# Thioredoxin domain-containing protein from Enterococcus: reading an antibody interface residue by residue

## The site and the starting binder

The residue that stands out at this site is an arginine on a target helix, which in the starting model is met by acidic side chains from both antibody chains. The target is a thioredoxin domain-containing protein from Enterococcus, and the binder is an antibody Fv. Nothing here was measured: a computational model predicted the structures and judged the binding changes from them, so whether any of these designs really binds is unknown.

Target sequence: MVKQNEKAMLNQEKERAAVVLADNETCVLFFYKDTCADCQKVYPTVYEEDQGENNIVFINLNQPKNRHYIKTYTLEKVPTFVTPKRRYVGTDTRKIQQLIAENNDERSED

Starting Fv, heavy-chain and light-chain variable domains: VH: QVQLVQSGAEVKKPGASVKVSCKASGYDFKYSFMHWVRQAPGQGLEWMGEIWNVFDDINYNEKFKSRVTMTRDTSTSTVYMELSSLRSEDTAVYYCARSDDTLTLVLWGQGTTVTVSS VL: DIQMTQSPSSLSASVGDRVTITCRASQGIDNALAWYQQKPGKAPKLLIYSASSLQTGVPSRFSGSGSGTDFTFTISSLQPEDIATYYCQQAYTESATFGQGTKLEIK

Predicted structure:
């Protein structure tokens, strides 16, 4: 049985919105495909890290208007996480959480 | 010159498989999206799927998913489409085509005729 | 899936005529529509992308318009070499859905 908030997460995962990035974007960029098993595996962790913080930009590459980011960010695999200082390609949730936390600290140091 | 060159015509019996190749030249193969589109005699265009060359990831039309396999070889800039368990209704011209960041098919191969007959 | 309906399925016209073909999507697709020309025995050729943008090397007598669900393809003055079947295609979703085609013949 899917809870109401779990249903909201699964609906957002499959949402294929076009994303326009700000020139000076400082959030974590999460590049994924809703049809990718590795992406599905890590999505709940990334979703929870974003709750109440709005510190992650979710970029679903199943949206054709987002495909230009593949070349722009030289993506070779999904999921891929990009910040101003770091890049991580993989599914290790501890590394993902660490990347998000370090980026949050860096954004607050102004 | 930018082009897609496909393998030659094939004649097959029902139940066999066919593998069609499509060699790309003159552009950045790695970041392109390659599609397969077929056209039965006297019929319209039917999309079969696409391969994301950079990720080696395939988006199949569900109609064909159980019988089609799409692959690529980046060292030769070549994509392949293999259709198994052939039926007479699979008789068609099979085209490869390229898109960059959209599903607009900007470049087409010359087509490969596959004939399935007893 | 998005269905693309072309009209008419065939037409006959004379050299010099203005020819209009329409394409309707079953849901809104913004301007994500392409038009292709296919001559007998040949691969399709892209003529128009993003509803109204003319592909490089395509003669200016070809044009496209529309957005949302209703799209129009026009040949301002039909030439003999324009005998072909024309297809619209939505580029809005990951599925490349084509219209059924419009066969254009010379009277």
């Amino acid at each position: 049985m899917v809870k109401q908030n779990e249903k909201a997460m699964l609906n957002q995962e499959k949402e294929r919105a076009a994303v326009v990035l700000a020139d000076n974007e400082t959030c974590v960029l999460f590049f994924y495909k809703d049809t990718c098993a590795d992406c599905q595996k890590v999505y709940p962790t990334v979703y929870e890290e974003d709750q109440g913080e709005n510190n992650i930009v979710f970029i679903n590459l199943n949206q054709p208007k987002n495909r230009h980011y593949i070349k722009t960010y030289t993506l070779e695999k999904v999921p891929t996480f990009v910040t101003p200082k770091r890049r991580y390609v993989g599914t290790d949730t501890r590394k993902i959480q660490q990347l998000i936390a370090e980026n949050n600290d860096e954004r607050s140091e102004d | 010159q930018v082009q897609l060159v496909q393998s030659g015509a094939e004649v097959k019996k029902p139940g066999a498989s066919v593998k069609v190749s499509c060699k790309a030249s003159g552009y950045d193969f790695k970041y392109s999206f390659m599609h397969w589109v077929r056209q039965a005699p006297g019929q319209g265009l039917e999309w079969m799927g696409e391969i994301w060359n950079v990720f080696d990831d395939i988006n199949y039309n569900e109609k064909f998913k159980s019988r089609v396999t799409m692959t690529r070889d980046t060292s030769t800039s070549t994509v392949y489409m293999e259709l198994s368990s052939l039926r007479s209704e699979d008789t068609a011209v099979y085209y490869c085509a390229r898109s960059d960041d959209t599903l607009t098919l900007v470049l087409w191969g010359q087509g490969t005729t596959v004939t399935v007959s007893s | 899936d998005i269905q693309m309906t072309q009209s008419p399925s065939s037409l006959s016209a004379s050299v010099g005529d203005r020819v209009t073909i329409t394409c309707r999507a079953s849901q809104g697709i913004d301007n994500a529509l392409a038009w292709y020309q296919q001559k007998p025995g040949k691969a399709p050729k892209l003529l128009i992308y993003s509803a109204s943008s003319l592909q490089t090397g395509v003669p200016s007598r070809f044009s496209g318009s529309g957005s949302g669900t209703d799209f129009t393809f026009t040949i301002s003055s039909l030439q003999p070499e324009d005998i072909a079947t024309y297809y619209c295609q939505q580029a809005y979703t990951e599925s490349a859905t084509f219209g059924q085609g419009t066969k254009l013949e010379i009277k």

Numbering runs sequentially along each chain. The arginine is target Arg67. It shares its helix with Pro64, Lys65, His68, Ile70 and Lys71, and nearby loops add Arg16, Lys33, Leu61, Asn62 and the stretch from Thr74 to Val78. The site is therefore rich in positive charge, with greasy patches between.

In the starting model, heavy-chain Glu50 and light-chain Glu94 both formed salt bridges with Arg67, while heavy-chain Phe33 and Trp52 lay against it. Heavy-chain Phe55 sat among Lys33, Leu61, Ile70 and the Leu75 to Val78 loop. Each round below was compared with the parent, meaning the best design so far.

## Light-chain CDR-L3

The first round made the substitution light-chain p.Tyr92Asn. Tyr92 sat at the edge of the interface, just within reach of target Pro64. In this variant, the bond with the target was predicted to be about as strong as in the parent, which stayed as it was. Asn92 had the same marginal contact with Pro64. Probably little changed because the tyrosine had little contact to lose.

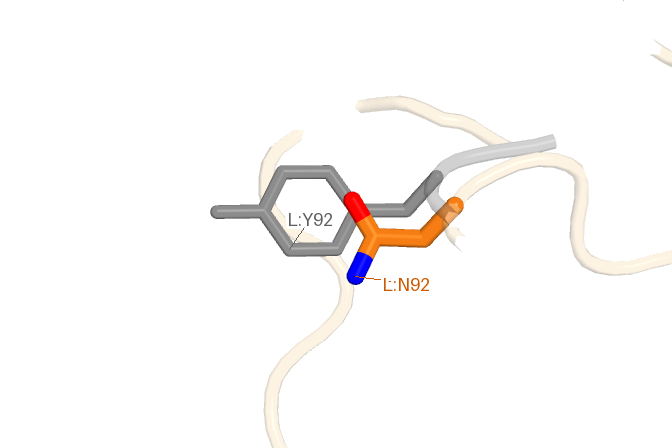
Close-up of light-chain p.Tyr92Asn, old side chain gray and new one orange; no target residue (blue in these close-ups) is near enough to be drawn. The close-ups each come from a single predicted structure, whose polar contacts are dashed; the text follows the consensus of the predictions, so the two can differ.

## Heavy-chain CDR-H1 and CDR-H2

The next round tried heavy-chain p.Tyr31Leu, in CDR-H1. Tyr31 lay against target Ile70 and Lys71. Binding by the variant was predicted to trail that of the parent, which was kept. Leu31 held no lasting contact with the target, and the neighboring heavy-chain Lys30 and Val54 both lost their contacts with target Glu76. Leucine is greasy but smaller and not aromatic, so it may have been unable to replace the ring.

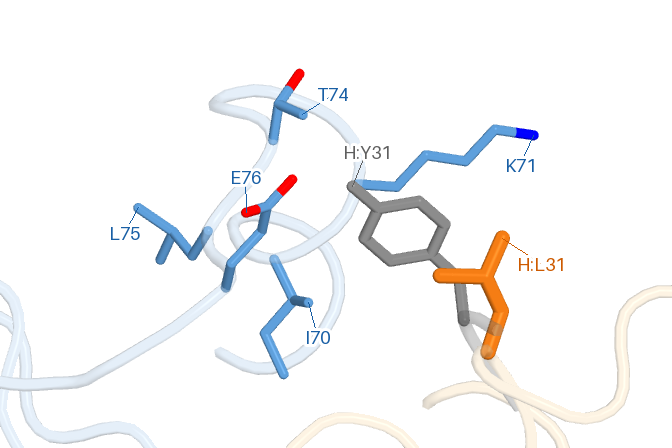
Close-up of heavy-chain p.Tyr31Leu with target Ile70, Lys71, Thr74, Leu75 and Glu76.

A change was then made in CDR-H2: heavy-chain p.Asp57Tyr. Asp57 formed a salt bridge with target Lys33. The predicted outcome for binding was a decline, and the parent stood. Tyr57 did lie against Lys33, but without a charge to pair with it, and light-chain Glu94 lost its salt bridge with target Arg16. The likely reason is that contact with a lysine was a poor exchange for an opposite charge.

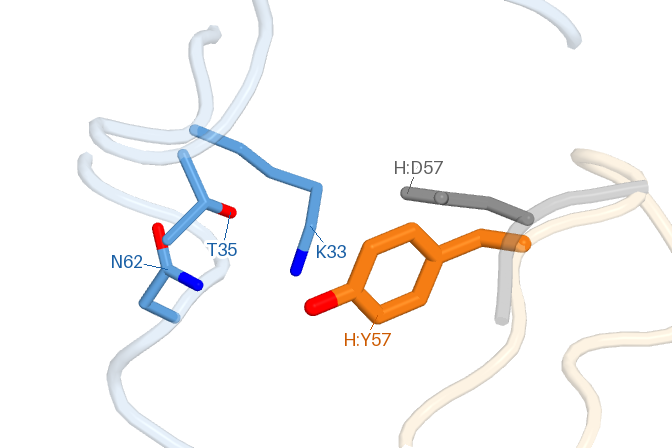
Close-up of heavy-chain p.Asp57Tyr with target Lys33, Thr35 and Asn62.

Two CDR-H1 substitutions came together next, heavy-chain p.Lys30Arg/p.Phe33Asn. Lys30 paired with target Glu76, and Phe33 rested on Arg67 and Ile70. Were the binder to take on both, the predicted result would be a large loss of binding, so neither was carried forward. Arg30 kept the positive charge but held no steady contact, Asn33 only grazed Arg67, and heavy-chain Val54 moved from Glu76 to Ile70. Losing the aromatic surface at 33 may have mattered, but this round cannot divide the blame.

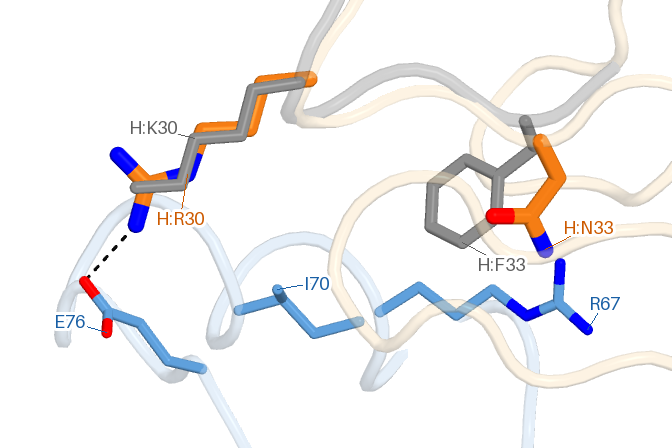
Close-up of heavy-chain p.Lys30Arg/p.Phe33Asn with target Arg67, Ile70 and Glu76.

The following round paired heavy-chain p.Tyr31Glu/p.Thr102Phe. Tyr31 again started against Ile70 and Lys71, while Thr102, in CDR-H3, had no lasting target contact. In this binder, the pair was predicted to reduce binding sharply, and the parent remained. Glu31 made only slight contact with Lys71, Phe102 only slight contact with Pro64, and the Lys30 and Val54 contacts with Glu76 vanished again. An acid near a lysine looks sensible on paper, but it formed no salt bridge here. Loss of the tyrosine ring is a plausible cause, though the share owed to Phe102 is unknown.

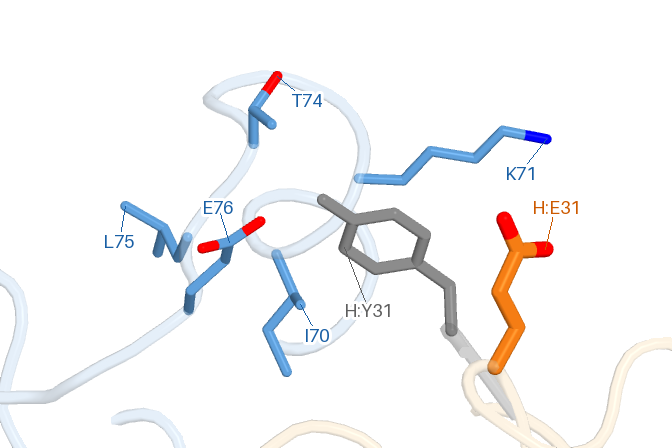
Close-up of heavy-chain p.Tyr31Glu with target Ile70, Lys71, Thr74, Leu75 and Glu76.

CDR-H2 then took heavy-chain p.Trp52Phe/p.Asp57Gly. Trp52 covered target Lys33, Leu61, Arg67 and Ile70, and Asp57 held its salt bridge with Lys33. The change was predicted to hurt binding badly and was dropped. Phe52 kept all of those neighbors except Leu61, while Gly57, with no side chain, lost the salt bridge. Heavy-chain Asn59 gained a hydrogen bond to target Asn62, but light-chain Glu94 lost its contacts with Asn62 and Arg67. Less aromatic surface and one fewer charge pair both fit the result; their separate shares cannot be told.

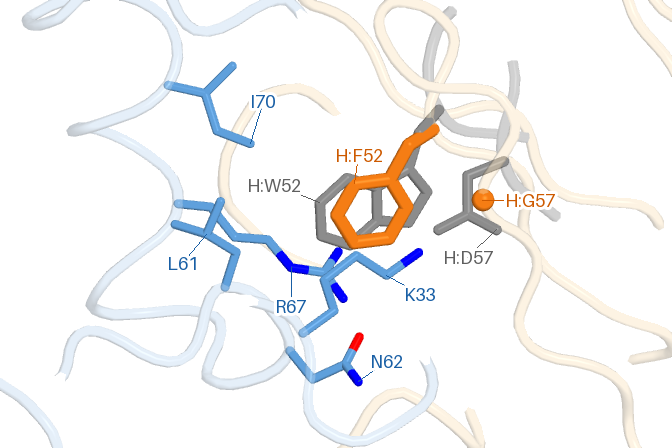
Close-up of heavy-chain p.Trp52Phe/p.Asp57Gly with target Lys33, Leu61, Asn62, Arg67 and Ile70.

## Heavy-chain CDR-H3, with CDR-H1 and CDR-H2 revisited

Attention moved to CDR-H3 with heavy-chain p.Leu103Met. Leu103 made only slight contact with target Arg67. In this variant, the bond with the target was predicted to be stronger than in the parent, so Met103 was carried forward. The methionine lay against Pro64. Its longer, unbranched side chain may suit that greasy surface better.

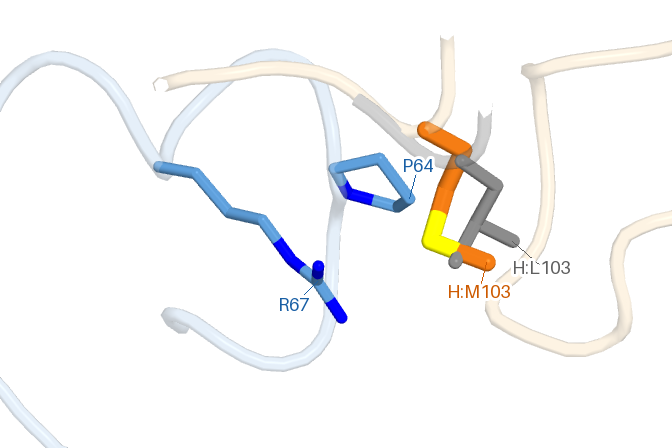
Close-up of heavy-chain p.Leu103Met with target Pro64 and Arg67.

On the new parent, heavy-chain p.Phe33His returned to CDR-H1, where Phe33 touched Arg67 and Ile70. Binding by the variant was predicted to resemble that of the parent, which stayed in place. His33 kept the contact with Arg67 and lost the one with Ile70. Histidine is also an aromatic ring, which may be why it was tolerated.

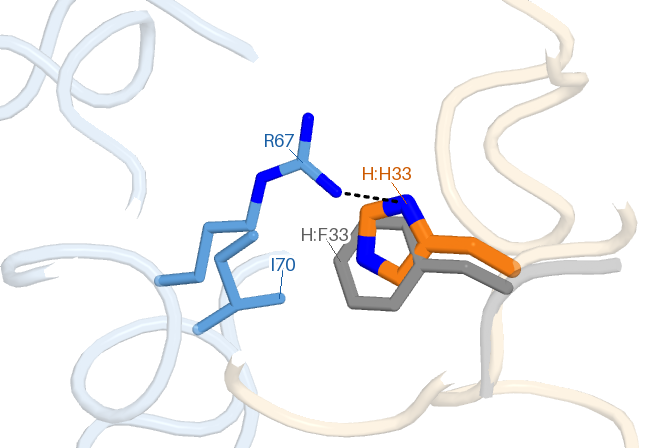
Close-up of heavy-chain p.Phe33His with target Arg67 and Ile70.

Another change was made in CDR-H2: heavy-chain p.Phe55Val. Phe55 nestled among target Lys33, Leu61, Leu75, Glu76, Lys77 and Val78. The predicted outcome for binding was a decline, and phenylalanine was retained. Val55 still touched Leu75, Glu76 and Val78, and its backbone gained a hydrogen bond with the backbone of Glu76, but contact with Lys33, Leu61 and Lys77 was gone. Valine is probably too small to fill the same space.

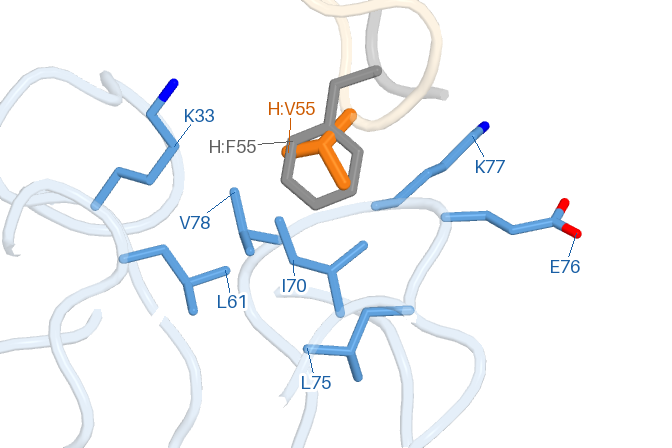
Close-up of heavy-chain p.Phe55Val with target Lys33, Leu61, Ile70, Leu75, Glu76, Lys77 and Val78.

Back in CDR-H3 came heavy-chain p.Thr102Asp. Thr102 sat beside Met103 and made slight contact with target Pro64 and Arg67. Were the binder to take on this substitution, the predicted result would be an improvement in binding, and Asp102 joined the parent. It lay more firmly against Pro64, and light-chain Tyr92 settled on Gln63 and Lys65, while heavy-chain Asp101 lost its contact with His68. A negative charge may suit this basic surface, although no salt bridge from Asp102 was modeled.

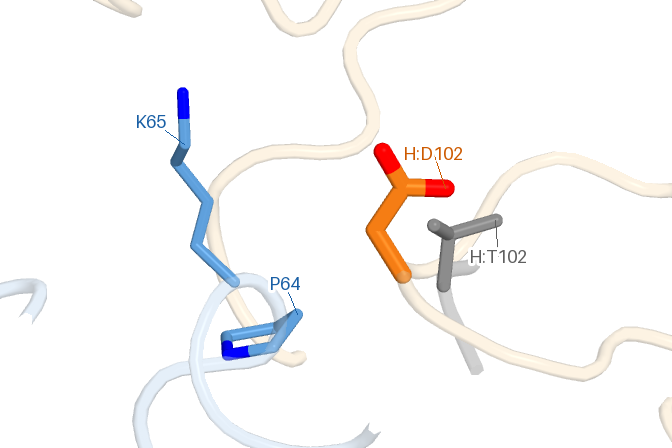
Close-up of heavy-chain p.Thr102Asp with target Pro64 and Lys65.

## Heavy-chain CDR-H2, positions 53 and 58

The next substitution was heavy-chain p.Ile58Val, at a CDR-H2 position with no lasting target contact. In this binder, it was predicted not to alter binding noticeably, and the parent was unchanged. Val58 also stayed clear of the target. The two side chains are similar and greasy, so a small effect is unsurprising.

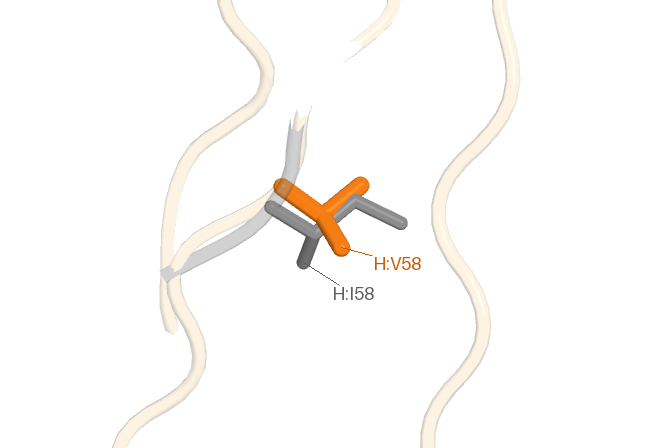
Close-up of heavy-chain p.Ile58Val; no target residue is near enough to be drawn.

The same substitution was then tested with a partner, as heavy-chain p.Asn53Ile/p.Ile58Val. Asn53, like Ile58, had no steady contact with the target. The change was predicted to help binding, and both residues were carried forward. Neither new side chain touched the target. Elsewhere, heavy-chain Asp28 gained a salt bridge with target Lys71 and Phe55 regained Ile70, while light-chain Tyr92 lost Gln63. As Val58 alone did little, the gain seems to need Ile53, by itself or with Val58. The direct contacts do not explain how.

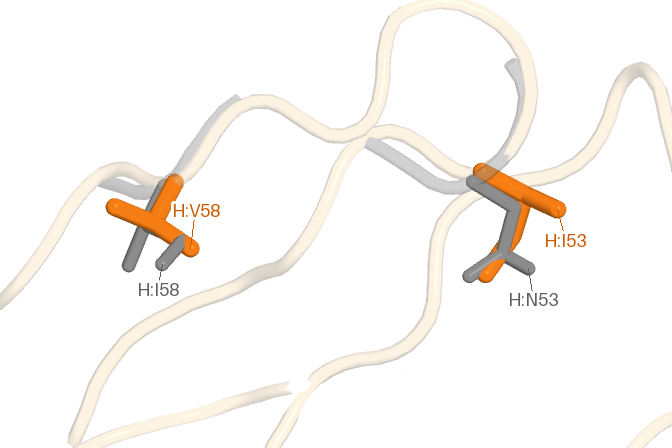
Close-up of heavy-chain p.Asn53Ile/p.Ile58Val; no target residue is near enough to be drawn.

## Light-chain CDR-L3 revisited

Light-chain p.Tyr92Leu came next, at a residue with slight contact to target Gln63 and Pro64. In this variant, the bond with the target was predicted to be about as strong as in the parent, which was kept. Leu92 lay against Lys65 instead. One modest contact seems to have replaced others.

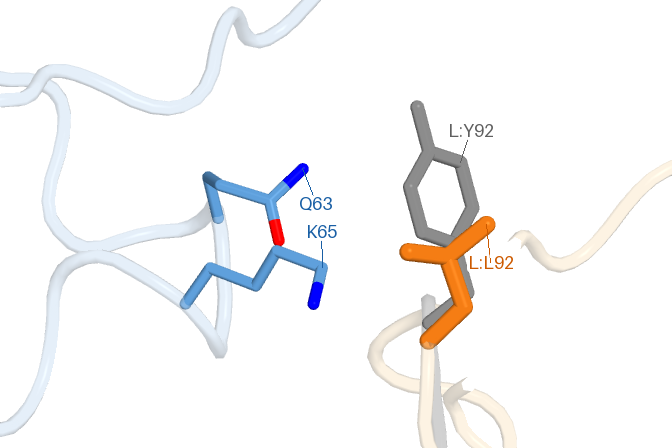
Close-up of light-chain p.Tyr92Leu with target Gln63 and Lys65.

One position along, light-chain p.Thr93Glu replaced a residue that just reached Pro64. Binding by the variant was predicted to resemble that of the parent, so threonine stayed. Glu93 had the same slight contact and no salt bridge, so its added charge probably found no close partner.

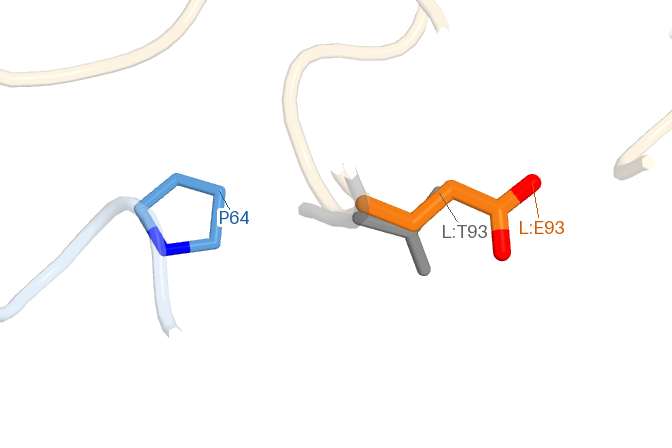
Close-up of light-chain p.Thr93Glu with target Pro64.

A further change was made to the loop: light-chain p.Glu94Pro. Glu94 formed salt bridges with target Arg16 and Arg67, a hydrogen bond to Asn62, and contacts with Asn62 and Pro64. The predicted outcome for binding was a decline, and Glu94 was kept. Pro94 made only slight contact with Asn62 and Pro64. Losing the negative charge between two arginines is the likely reason.

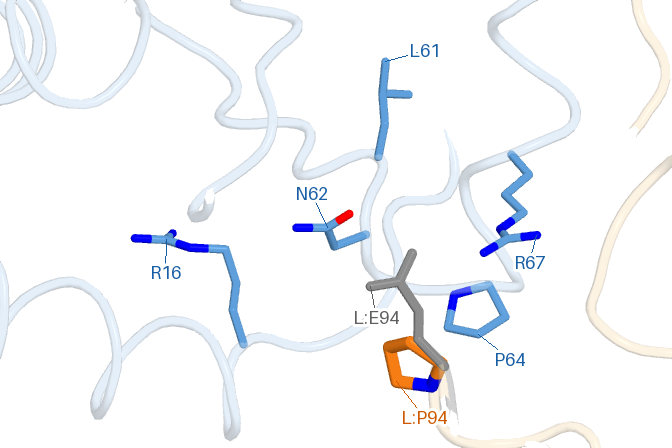
Close-up of light-chain p.Glu94Pro with target Arg16, Leu61, Asn62, Pro64 and Arg67.

## The final design

The overall best was the parent carrying heavy-chain p.Asn53Ile/p.Ile58Val/p.Thr102Asp/p.Leu103Met. It was predicted to bind far better than the starting Fv, and the model was confident in its interface.

Final Fv, heavy-chain and light-chain variable domains: VH: QVQLVQSGAEVKKPGASVKVSCKASGYDFKYSFMHWVRQAPGQGLEWMGEIWIVFDDVNYNEKFKSRVTMTRDTSTSTVYMELSSLRSEDTAVYYCARSDDDMTLVLWGQGTTVTVSS VL: DIQMTQSPSSLSASVGDRVTITCRASQGIDNALAWYQQKPGKAPKLLIYSASSLQTGVPSRFSGSGSGTDFTFTISSLQPEDIATYYCQQAYTESATFGQGTKLEIK

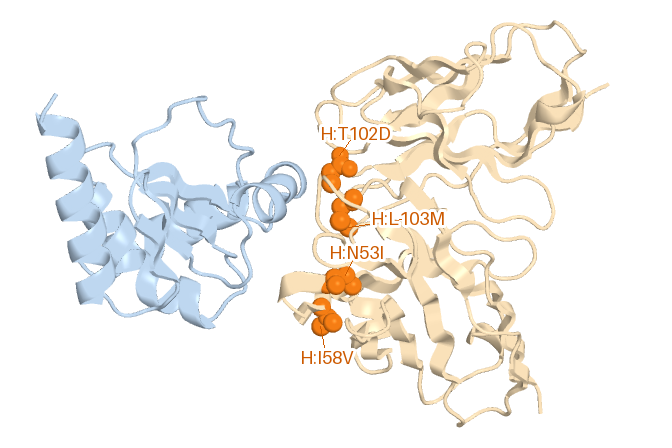
The whole final complex, target pale blue and binder pale orange, with side chains that differ from the start shown as orange spheres.

## What this target wants from a binder

The predictions favor acids facing the target's basic residues. Light-chain Glu94 served Arg16 and Arg67, and heavy-chain Asp57 served Lys33; uncharged replacements did worse, though glycine at 57 was tested only alongside Phe52. Heavy-chain Glu50 also paired with Arg67 but was never varied.

They also favor broad aromatic side chains over the greasy patches: heavy-chain Tyr31 by Ile70 and Lys71, and Phe55 against the Leu75 to Val78 loop. Position 33 accepted phenylalanine or histidine, while asparagine appeared only in a poor pair. Trp52 looks worth keeping, with the same caution.

Near Pro64, heavy-chain Met103 and Asp102 were each favored, and Ile53 helped without touching the target, at least with Val58 present. Light-chain positions 92 and 93 were tolerant and offered little gain. What to avoid is shrinking the large CDR-H2 side chains, removing the ring at 31, even for an acid near Lys71, or giving up an established salt bridge for simple contact.